Biochemist: What surface of the target does the binder cover?

Structural biologist: A patch of strands and loops on a beta/gamma crystallin from Hyphomicrobiales, where hydrophobic side chains lie among several arginines. We have no binding data, and every structure and effect described here comes from prediction.

Biochemist: The target sequence is MMIRSLLIALLLLVSLPQTATANTLTAREVQNEMLNKTIVTHRFGMRVTMRYLPGGVVSAKALLGSVDGTWRARGNQICSTFPRGPAKGTSCVSFKRNGDKRYISSEGVRFRVVD

The starting design, a helical minibinder of 76 residues, is MSLEEMRRRLARYEELLEEWEENDGDNEEEGMRLFGMATELATSGVKEALESGEVDPEIAKKVIEFLAFVHIFLYN

Predicted complex (target, then binder):
């Protein structure tokens, strides 16, 4: 009982200190640097071009096709929902700086702002 | 393709993918090759599961992630 409680508390402590660091974008920085920008990312070797449009639409375009989802800001996170597939649901990510106009999301995905 | 070979190819694919992404994915020919490798691994993963009746959870997770990515673009 006590050992299990210590392990849960330790895991929560590791999870909870996902606080903003010096290189994590603030809400204002996300608004100014990521929203309504052309963003390039890659999945499985395929280039995906993304845009978080005013009005809550997120567009994604790839060689395979195009898809629109919805997004909203939640503090320094962008929460996105895409309409179908086994990954249905809302995913929220924050961003860390990884160079000039380059970022890494809290899920480990690299983004590059090209405009 | 055996399960052990699939695990080796998945690990090699992930290593090559990481290197390509570190270079901003600038080499389109390499990107398309990597996408082909992902497709081959996904198809082999499904085939192995159907033939053996057993599933390696890590391979299955990667196959599902790949199929979800493809599905999002093809049916929107």
């Amino acid at each position: 009982m006590m050992i299990r409680s210590l392990l849960i508390a330790l895991l929560l402590l590791v999870s909870l200190p996902q606080t903003a660091t010096a290189n994590t974008l603030t809400a204002r920085e996300v608004q100014n640097e990521m929203l309504n920008k052309t963003i390039v990312t890659h999945r499985f070797g395929m280039r995906v071009t993304m845009r978080y449009l005013p009005g809550g639409v997120v567009s994604a375009k790839a060689l395979l096709g195009s898809v629109d989802g919805t997004w909203r800001a939640r503090g320094n996170q962008i929460c996105s929902t895409f309409p179908r597939g086994p990954a249905k649901g809302t995913s929220c990510v924050s961003f860390k700086r990884n160079g000039d106009k380059r970022y890494i999301s809290s899920e480990g995905v690299r983004f590059r702002v090209v405009d | 393709m055996s399960l052990e070979e699939m695990r080796r190819r998945l690990a090699r694919y992930e290593e090559l993918l990481e290197e390509w992404e570190e270079n901003d994915g600038d080499n389109e020919e390499e990107g398309m090759r990597l996408f082909g490798m992902a497709t081959e691994l996904a198809t082999s993963g499904v085939k192995e599961a159907l033939e053996s009746g057993e599933v390696d959870p890590e391979i299955a997770k990667k196959v599902i992630e790949f199929l979800a990515f493809v599905h999002i673009f093809l049916y929107n």

What is the predicted consequence of Ala38→Ile in the binder?

Structural biologist: Probably stronger engagement. Ala38, in helix 2, rests against the target's Phe44, and isoleucine keeps that partner. The larger, branched side chain plausibly covers more of the aromatic ring. Elsewhere, the binder's Phe69 gains the target's Leu64, while its Asn76 leaves the target's Val67. This mutant becomes the best design so far.

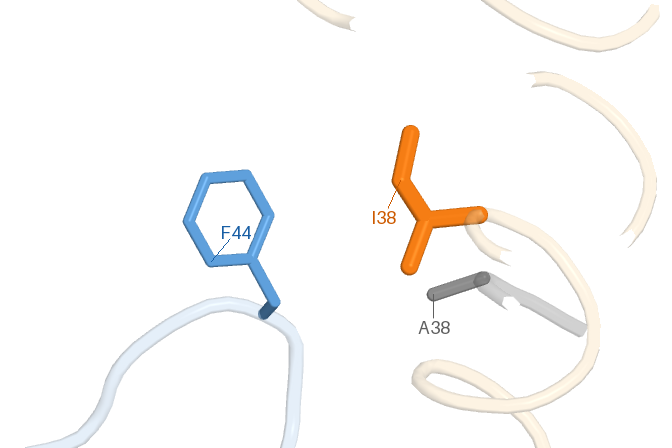
Ala38→Ile beside the target's Phe44, with the old side chain gray, the new one orange and target residues blue. In every panel, a dashed line is a polar contact in that particular model; the description keeps to bonds found in a majority of the models.

Biochemist: Where does Asp24→Asn/Glu65→Gln stand relative to the best design so far?

Structural biologist: Far behind in predicted binding, so it is dropped. The binder's Asp24, in the loop after helix 1, forms a salt bridge with the target's Arg102, while Glu65 in helix 3 only grazes the target's Phe44. Both mutations remove a negative charge, and the mutant has no reliable placement on the target. I suspect the loss of the salt bridge, but the two changes cannot be separated.

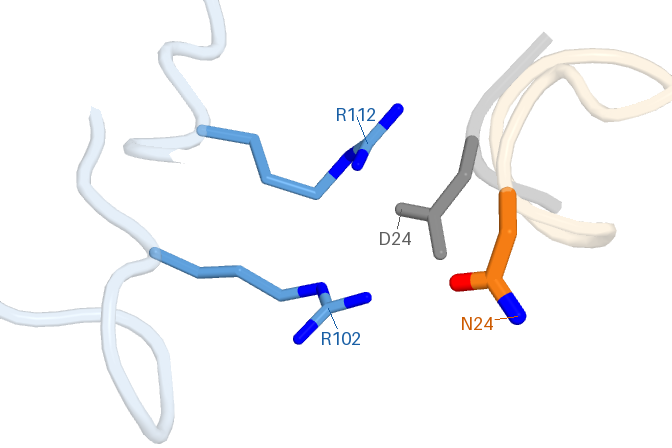
Asp24→Asn, laid onto the earlier design's pose, with the target's Arg102 and Arg112.

Biochemist: Sort Glu18→Gln into a bin: stronger binder, weaker binder or no change.

Structural biologist: No change is predicted. Glu18 in helix 1 makes a salt bridge with the target's Arg110, and glutamine holds no lasting contact. That bridge seems dispensable, perhaps because an exposed ion pair gains little over being surrounded by water. We keep Glu18.

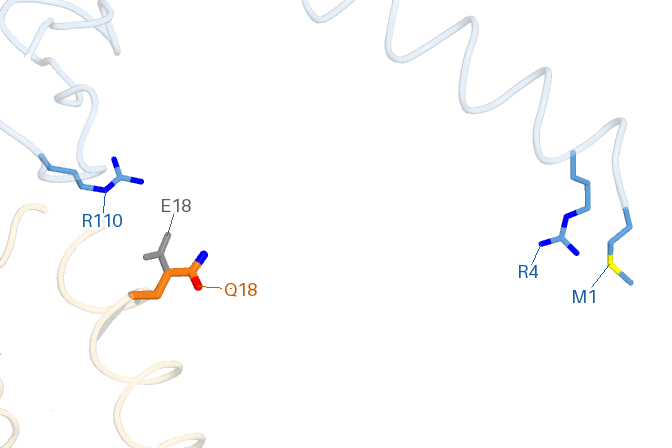
Glu18→Gln with the target's Met1, Arg4 and Arg110.

Biochemist: True or false: Glu22→Gln and the best design so far bind about equally?

Structural biologist: True, as modelled. Glu22, a turn further along helix 1, only brushes the target's Arg110, and glutamine lets go of it. There appears to be little to lose, and the glutamate stays.

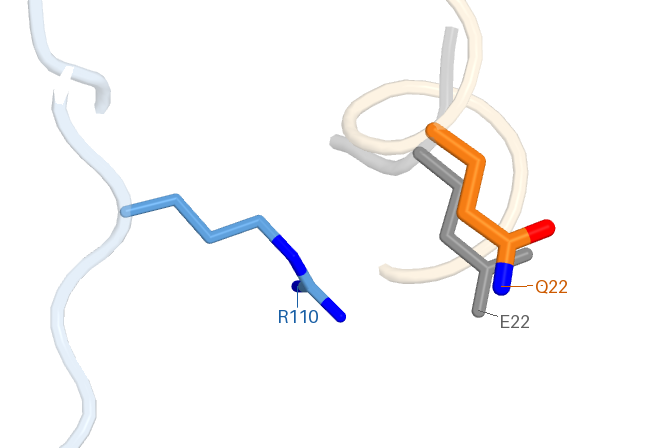
Glu22→Gln with the target's Arg110.

Biochemist: Does Glu21→Ile/Glu28→Asp hurt or help binding?

Structural biologist: Neither, the prediction says. In this design the binder's Glu21 just skims the target's His42 and Arg110, as does isoleucine. In helix 2, shortening Glu28 to aspartate reduces a salt bridge with the target's Arg47 to a glancing contact. Other contacts come and go: the binder's Trp20 gains the target's Met46, for example, while its Phe73 loses the target's Val48. These shifts may cancel out. Neither mutation is kept.

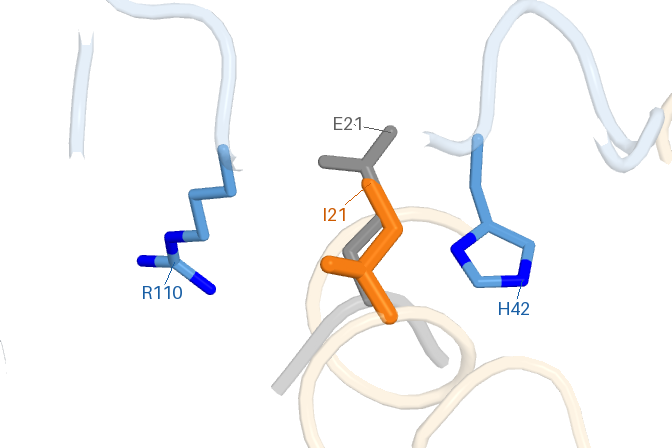
Glu21→Ile with the target's His42 and Arg110.

Biochemist: With Phe73→Tyr, is binding tightened or loosened?

Structural biologist: Loosened, by the look of the prediction. Phe73 in helix 3 lies across the target's Val48, Ala60, Ala62, Leu64, Gly65 and Val67. Tyrosine retains most of these, losing Val48 and adding Ser66. The surface is largely nonpolar, so my inference is that the hydroxyl is awkward to accommodate without a hydrogen-bonding partner. Phenylalanine stays.

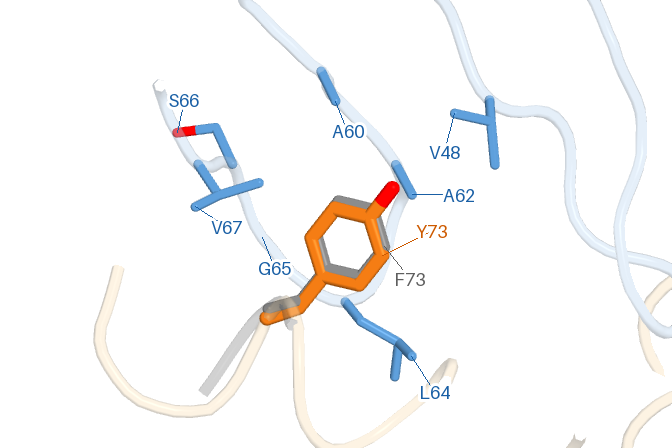
Phe73→Tyr with the target's Val48, Ala60, Ala62 and Leu64 through Val67.

Biochemist: What would you expect from Glu65→Gly/His71→Phe/Ile72→Ser/Leu74→Ile?

Structural biologist: Probably much weaker engagement. The binder's His71 hydrogen-bonds to the backbone of the target's Gly85, which phenylalanine's side chain cannot do, and the contact disappears. Positions 72 and 74 both lose backbone hydrogen bonds to the target's Arg84, although Ser72 settles against its Gly85 and Pro86. Position 65 still just grazes the target's Phe44, but glycine may destabilize helix 3. The binder's Phe69 also loses the target's Val48 and Leu64. This end of the binder seems to lose its grip, though no single mutation can be blamed. All four are discarded.

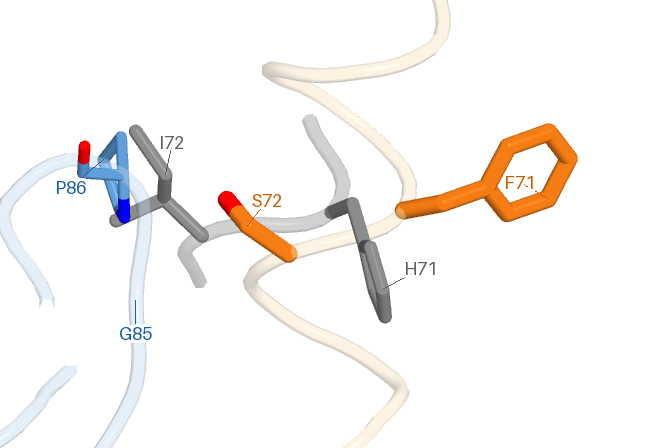
Ile72→Ser and His71→Phe, with the old binder laid onto the new pose, near the target's Gly85 and Pro86.

Biochemist: How does Leu17→Phe compare with the best design so far?

Structural biologist: It comes out ahead in predicted binding. Leu17 in helix 1 contacts only the target's Phe44, whereas phenylalanine spans His42, Arg43 and Phe44. A broad, flat ring plausibly suits this stretch of aromatic and long side chains. The binder's Tyr13 also reaches Phe44, its Glu21 leans on Arg110, and its Asp24 gains a backbone hydrogen bond to His42, though its Phe73 loses the target's Val48. Phe17 is carried forward.

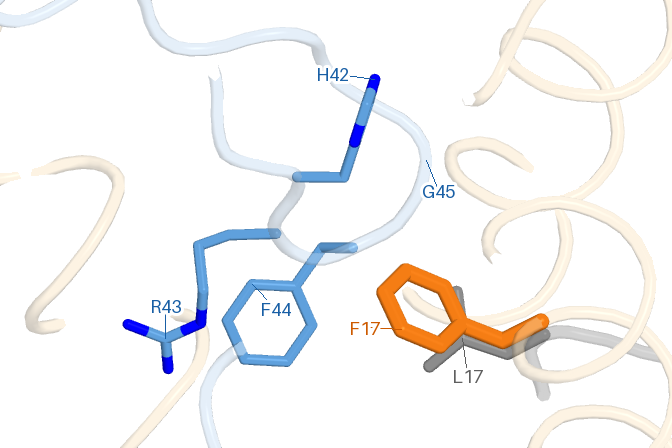
Leu17→Phe with the target's His42, Arg43, Phe44 and Gly45.

Biochemist: Is Asp24→Lys/Phe69→Ile a stronger binder, a weaker one or unchanged?

Structural biologist: A much weaker binder, as computed, with no trustworthy pose to inspect. Asp24 by now bridges the target's Arg102 and Arg112, and lysine would bring a positive charge up to both. Phe69 in helix 3 nestles among the target's Arg43, Phe44, Met46, Val48 and Leu64, a spread that isoleucine is unlikely to fill. Either change could account for the drop, and neither is retained.

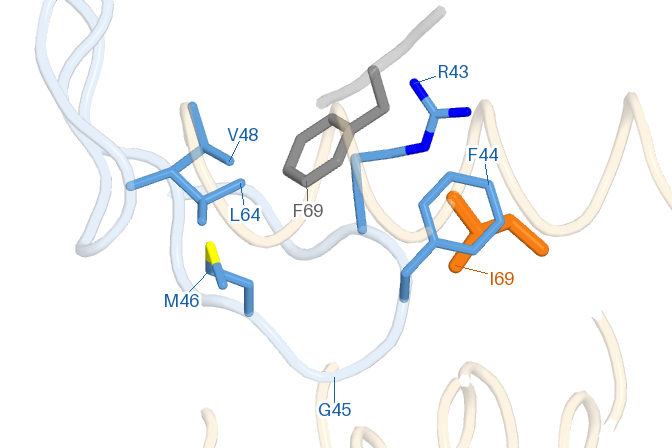
Phe69→Ile, laid onto the earlier design's pose, with the target's Arg43, Phe44, Gly45, Met46, Val48 and Leu64.

Biochemist: Suppose I claim that Glu21→Asp/Glu48→Tyr binds about as well as the best design so far.

Structural biologist: False; this mutant is predicted to bind better. Asp21 preserves the glutamate's salt bridge and packing with the target's Arg110 and adds a hydrogen bond to its His42. The shorter side chain may place the carboxylate where it can serve both. The binder's position 48, in helix 2, has no stable target contact with either residue. That points toward Asp21, although an indirect effect of Tyr48 remains possible. Both go forward.

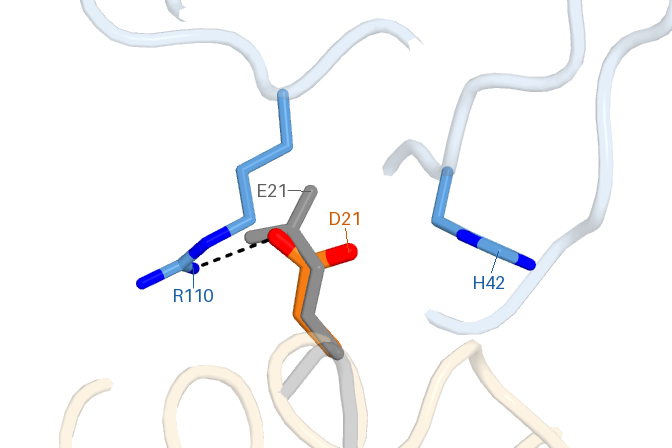
Glu21→Asp with the target's His42 and Arg110.

Biochemist: Is binding helped or hurt by Leu74→Asp/Tyr75→Met?

Structural biologist: Neither, in the model. Both sit in the binder's tail. Leu74 has no persistent contact here, and aspartate only brushes the target's Arg84. Tyr75 lies against Arg84 and makes a backbone hydrogen bond to it, whereas methionine just skims the target's Leu64 and Ser66. The binder's Asn76 also loses its hydrogen bond to the Ser66 backbone. These tail contacts appear to count for little, and the mutant is set aside.

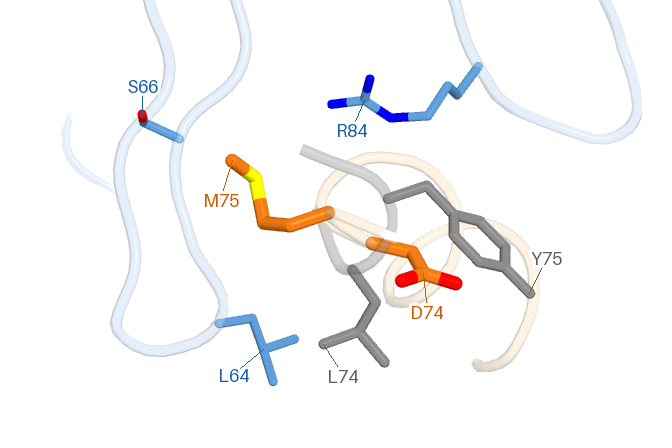
Tyr75→Met and Leu74→Asp with the target's Leu64, Ser66 and Arg84.

Biochemist: Does Phe73→Ile tighten or loosen binding?

Structural biologist: It looks greatly loosened in the prediction, which no longer places the binder with confidence. Phenylalanine covers the target's Ala60, Ala62 and Leu64 through Val67. Isoleucine is hydrophobic too, but shorter and branched near the backbone, so it probably cannot lie across that surface as a ring does. We keep Phe73.

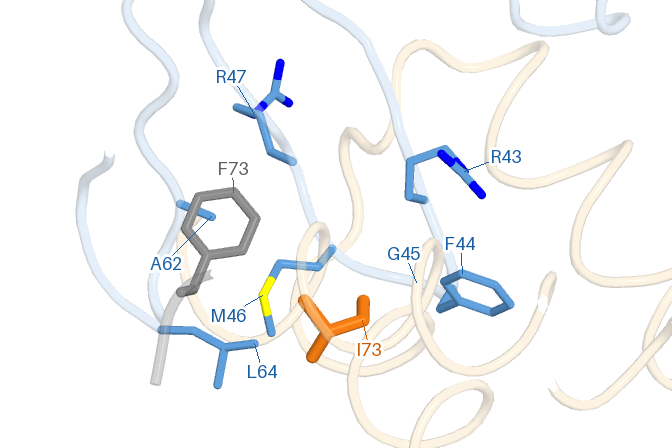
Phe73→Ile, laid onto the earlier design's pose, with the target's Arg43 through Arg47, Ala62 and Leu64.

Biochemist: Predict the effect of Glu54→Ser/Glu65→Asp/Ile72→Leu/Leu74→Ser.

Structural biologist: Probably stronger engagement. Leu72 keeps isoleucine's contact with the target's Val67 and its backbone hydrogen bond to Arg84, and also reaches the target's Phe82, perhaps because leucine branches farther out. Ser74 gains a backbone hydrogen bond to Arg84, and the binder's His71 now rests against that arginine too. The binder's loop position 54 stays clear of the target, and its position 65 still only grazes Phe44. A closer fit at the end of helix 3 is a reasonable explanation, but the credit is shared. All four join the best design so far.

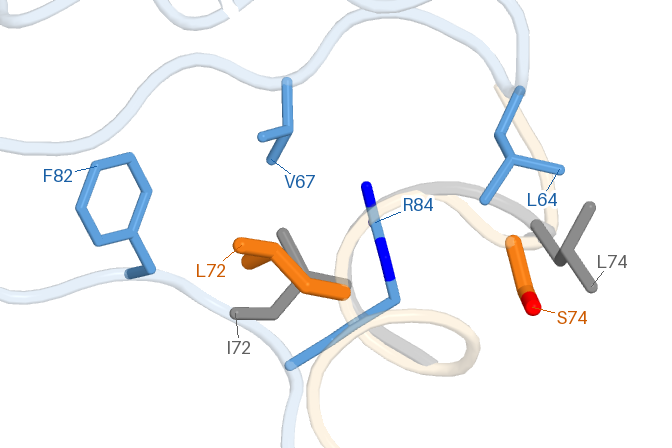
Ile72→Leu and Leu74→Ser with the target's Leu64, Val67, Phe82 and Arg84.

Biochemist: Where does Tyr13→His/Phe73→Ile stand against that design?

Structural biologist: Behind it in predicted binding. Histidine gives up Tyr13's contact with the target's Phe44, although the binder's Phe17 and Phe35 move onto that ring. Ile73 has a defined pose this time and gains a backbone hydrogen bond with the target's Ser66, but loses Lys61 and Val67. That fits the idea that isoleucine covers too little, though His13 may contribute. The contacts do not explain why this drop is milder than with Phe73→Ile alone in the earlier design. Neither mutation is adopted.

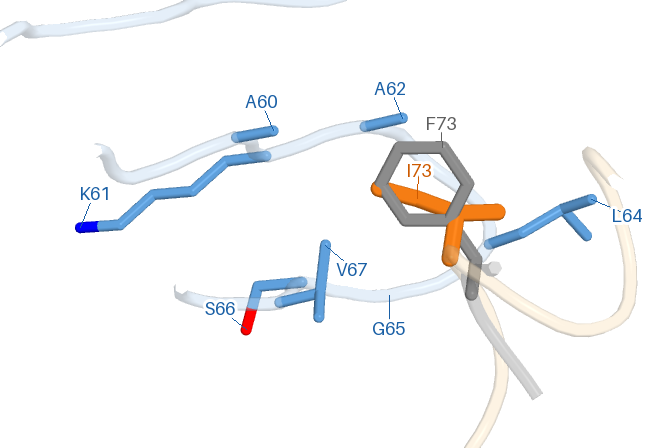
Phe73→Ile with the target's Ala60, Lys61, Ala62 and Leu64 through Val67.

Biochemist: Which bin for Leu3→Gln: stronger, weaker or no change?

Structural biologist: No change is expected. Position 3 lies at the start of the binder's helix 1, away from the target, and neither side chain engages it. Leucine stays.

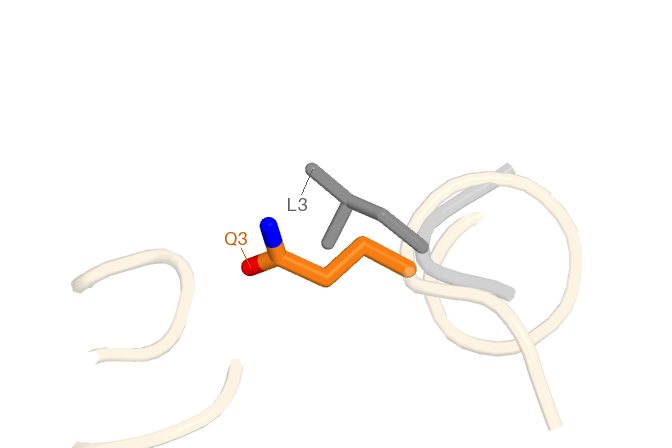
Leu3→Gln, with no target residue close enough to be drawn.

Biochemist: Tyr75→Gly binds about as well as the best design so far: true or false?

Structural biologist: True, going by the prediction. In this design the binder's Tyr75 makes only glancing contact with the target's Arg84, and glycine does the same. As with the methionine mutant, the ring seems unnecessary, but with nothing gained we leave it in place.

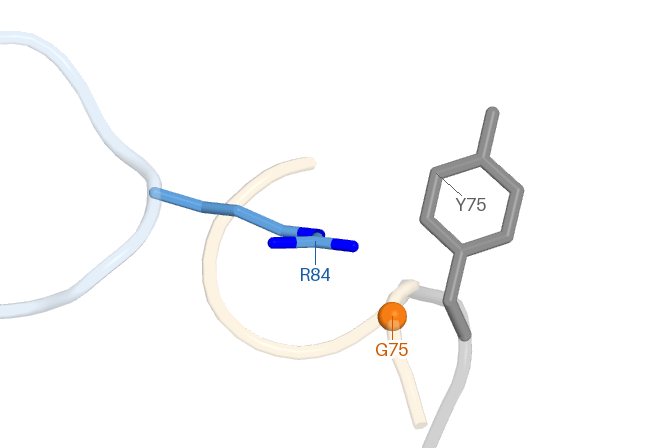
Tyr75→Gly with the target's Arg84.

Biochemist: Would Asp24→Tyr/Gly31→Phe hurt or help?

Structural biologist: It is predicted to hurt badly, leaving no dependable pose. Tyrosine lacks the charge for Asp24's salt bridges with the target's Arg102 and Arg112. The binder's Gly31, in helix 2, just skims the target's Phe44 and Gly45, where a bulky ring might collide. Either could be responsible, and both are rejected.

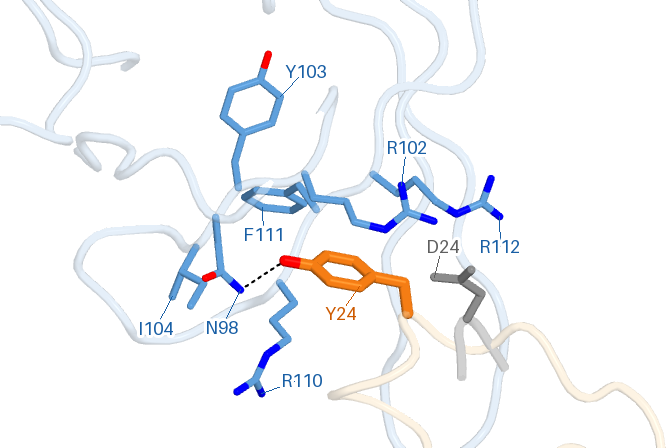
Asp24→Tyr with target residues including Arg102, Arg110 and Arg112.

Biochemist: Which design is best overall?

Structural biologist: The one carrying Leu17→Phe/Glu21→Asp/Ala38→Ile/Glu48→Tyr/Glu54→Ser/Glu65→Asp/Ile72→Leu/Leu74→Ser. It is predicted to bind far better than the starting design, with a confidently modelled interface.

Its sequence is MSLEEMRRRLARYEELFEEWDENDGDNEEEGMRLFGMITELATSGVKYALESGSVDPEIAKKVIDFLAFVHLFSYN

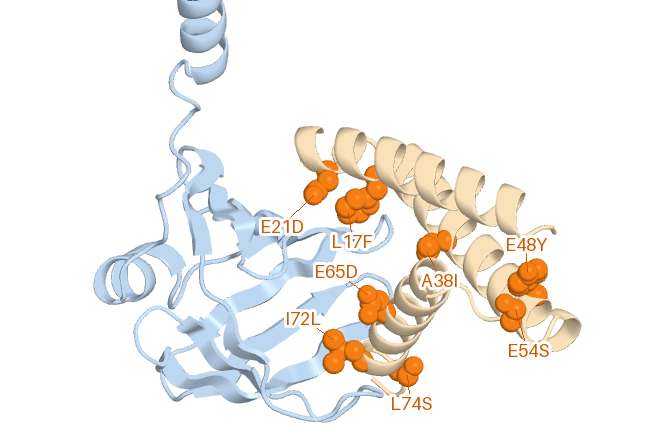
The whole final complex, with the target pale blue, the binder pale orange and side chains that differ from the start as orange spheres.

Biochemist: So what does this target want from a binder?

Structural biologist: The predictions favor generous hydrophobic cover of the target's His42 to Met46. Phe17 and Ile38 each improve the design on their own, and the binder's Tyr13, Trp20, Phe35, Phe66 and Phe69 surround the same stretch. They also favor phenylalanine at binder position 73, across the target's Ala60 to Val67, over both tyrosine and isoleucine.

Beside that core, they favor aspartate at binder position 24, facing the target's Arg102 and Arg112, and at 21, between its His42 and Arg110. At the end of helix 3, they favor His71, Leu72 and Ser74 against the target's Phe82, Arg84 and Gly85. These preferences are less certain, because each comes from mutants with several changes.

They argue against replacing Asp24, since every mutant that does so falls far behind, and suggest caution about shrinking Phe69, enlarging Gly31 or putting glycine into helix 3. Binder positions 3, 18, 22 and 75 tolerate the substitutions tried, so even a modelled salt bridge need not be something the interface depends on.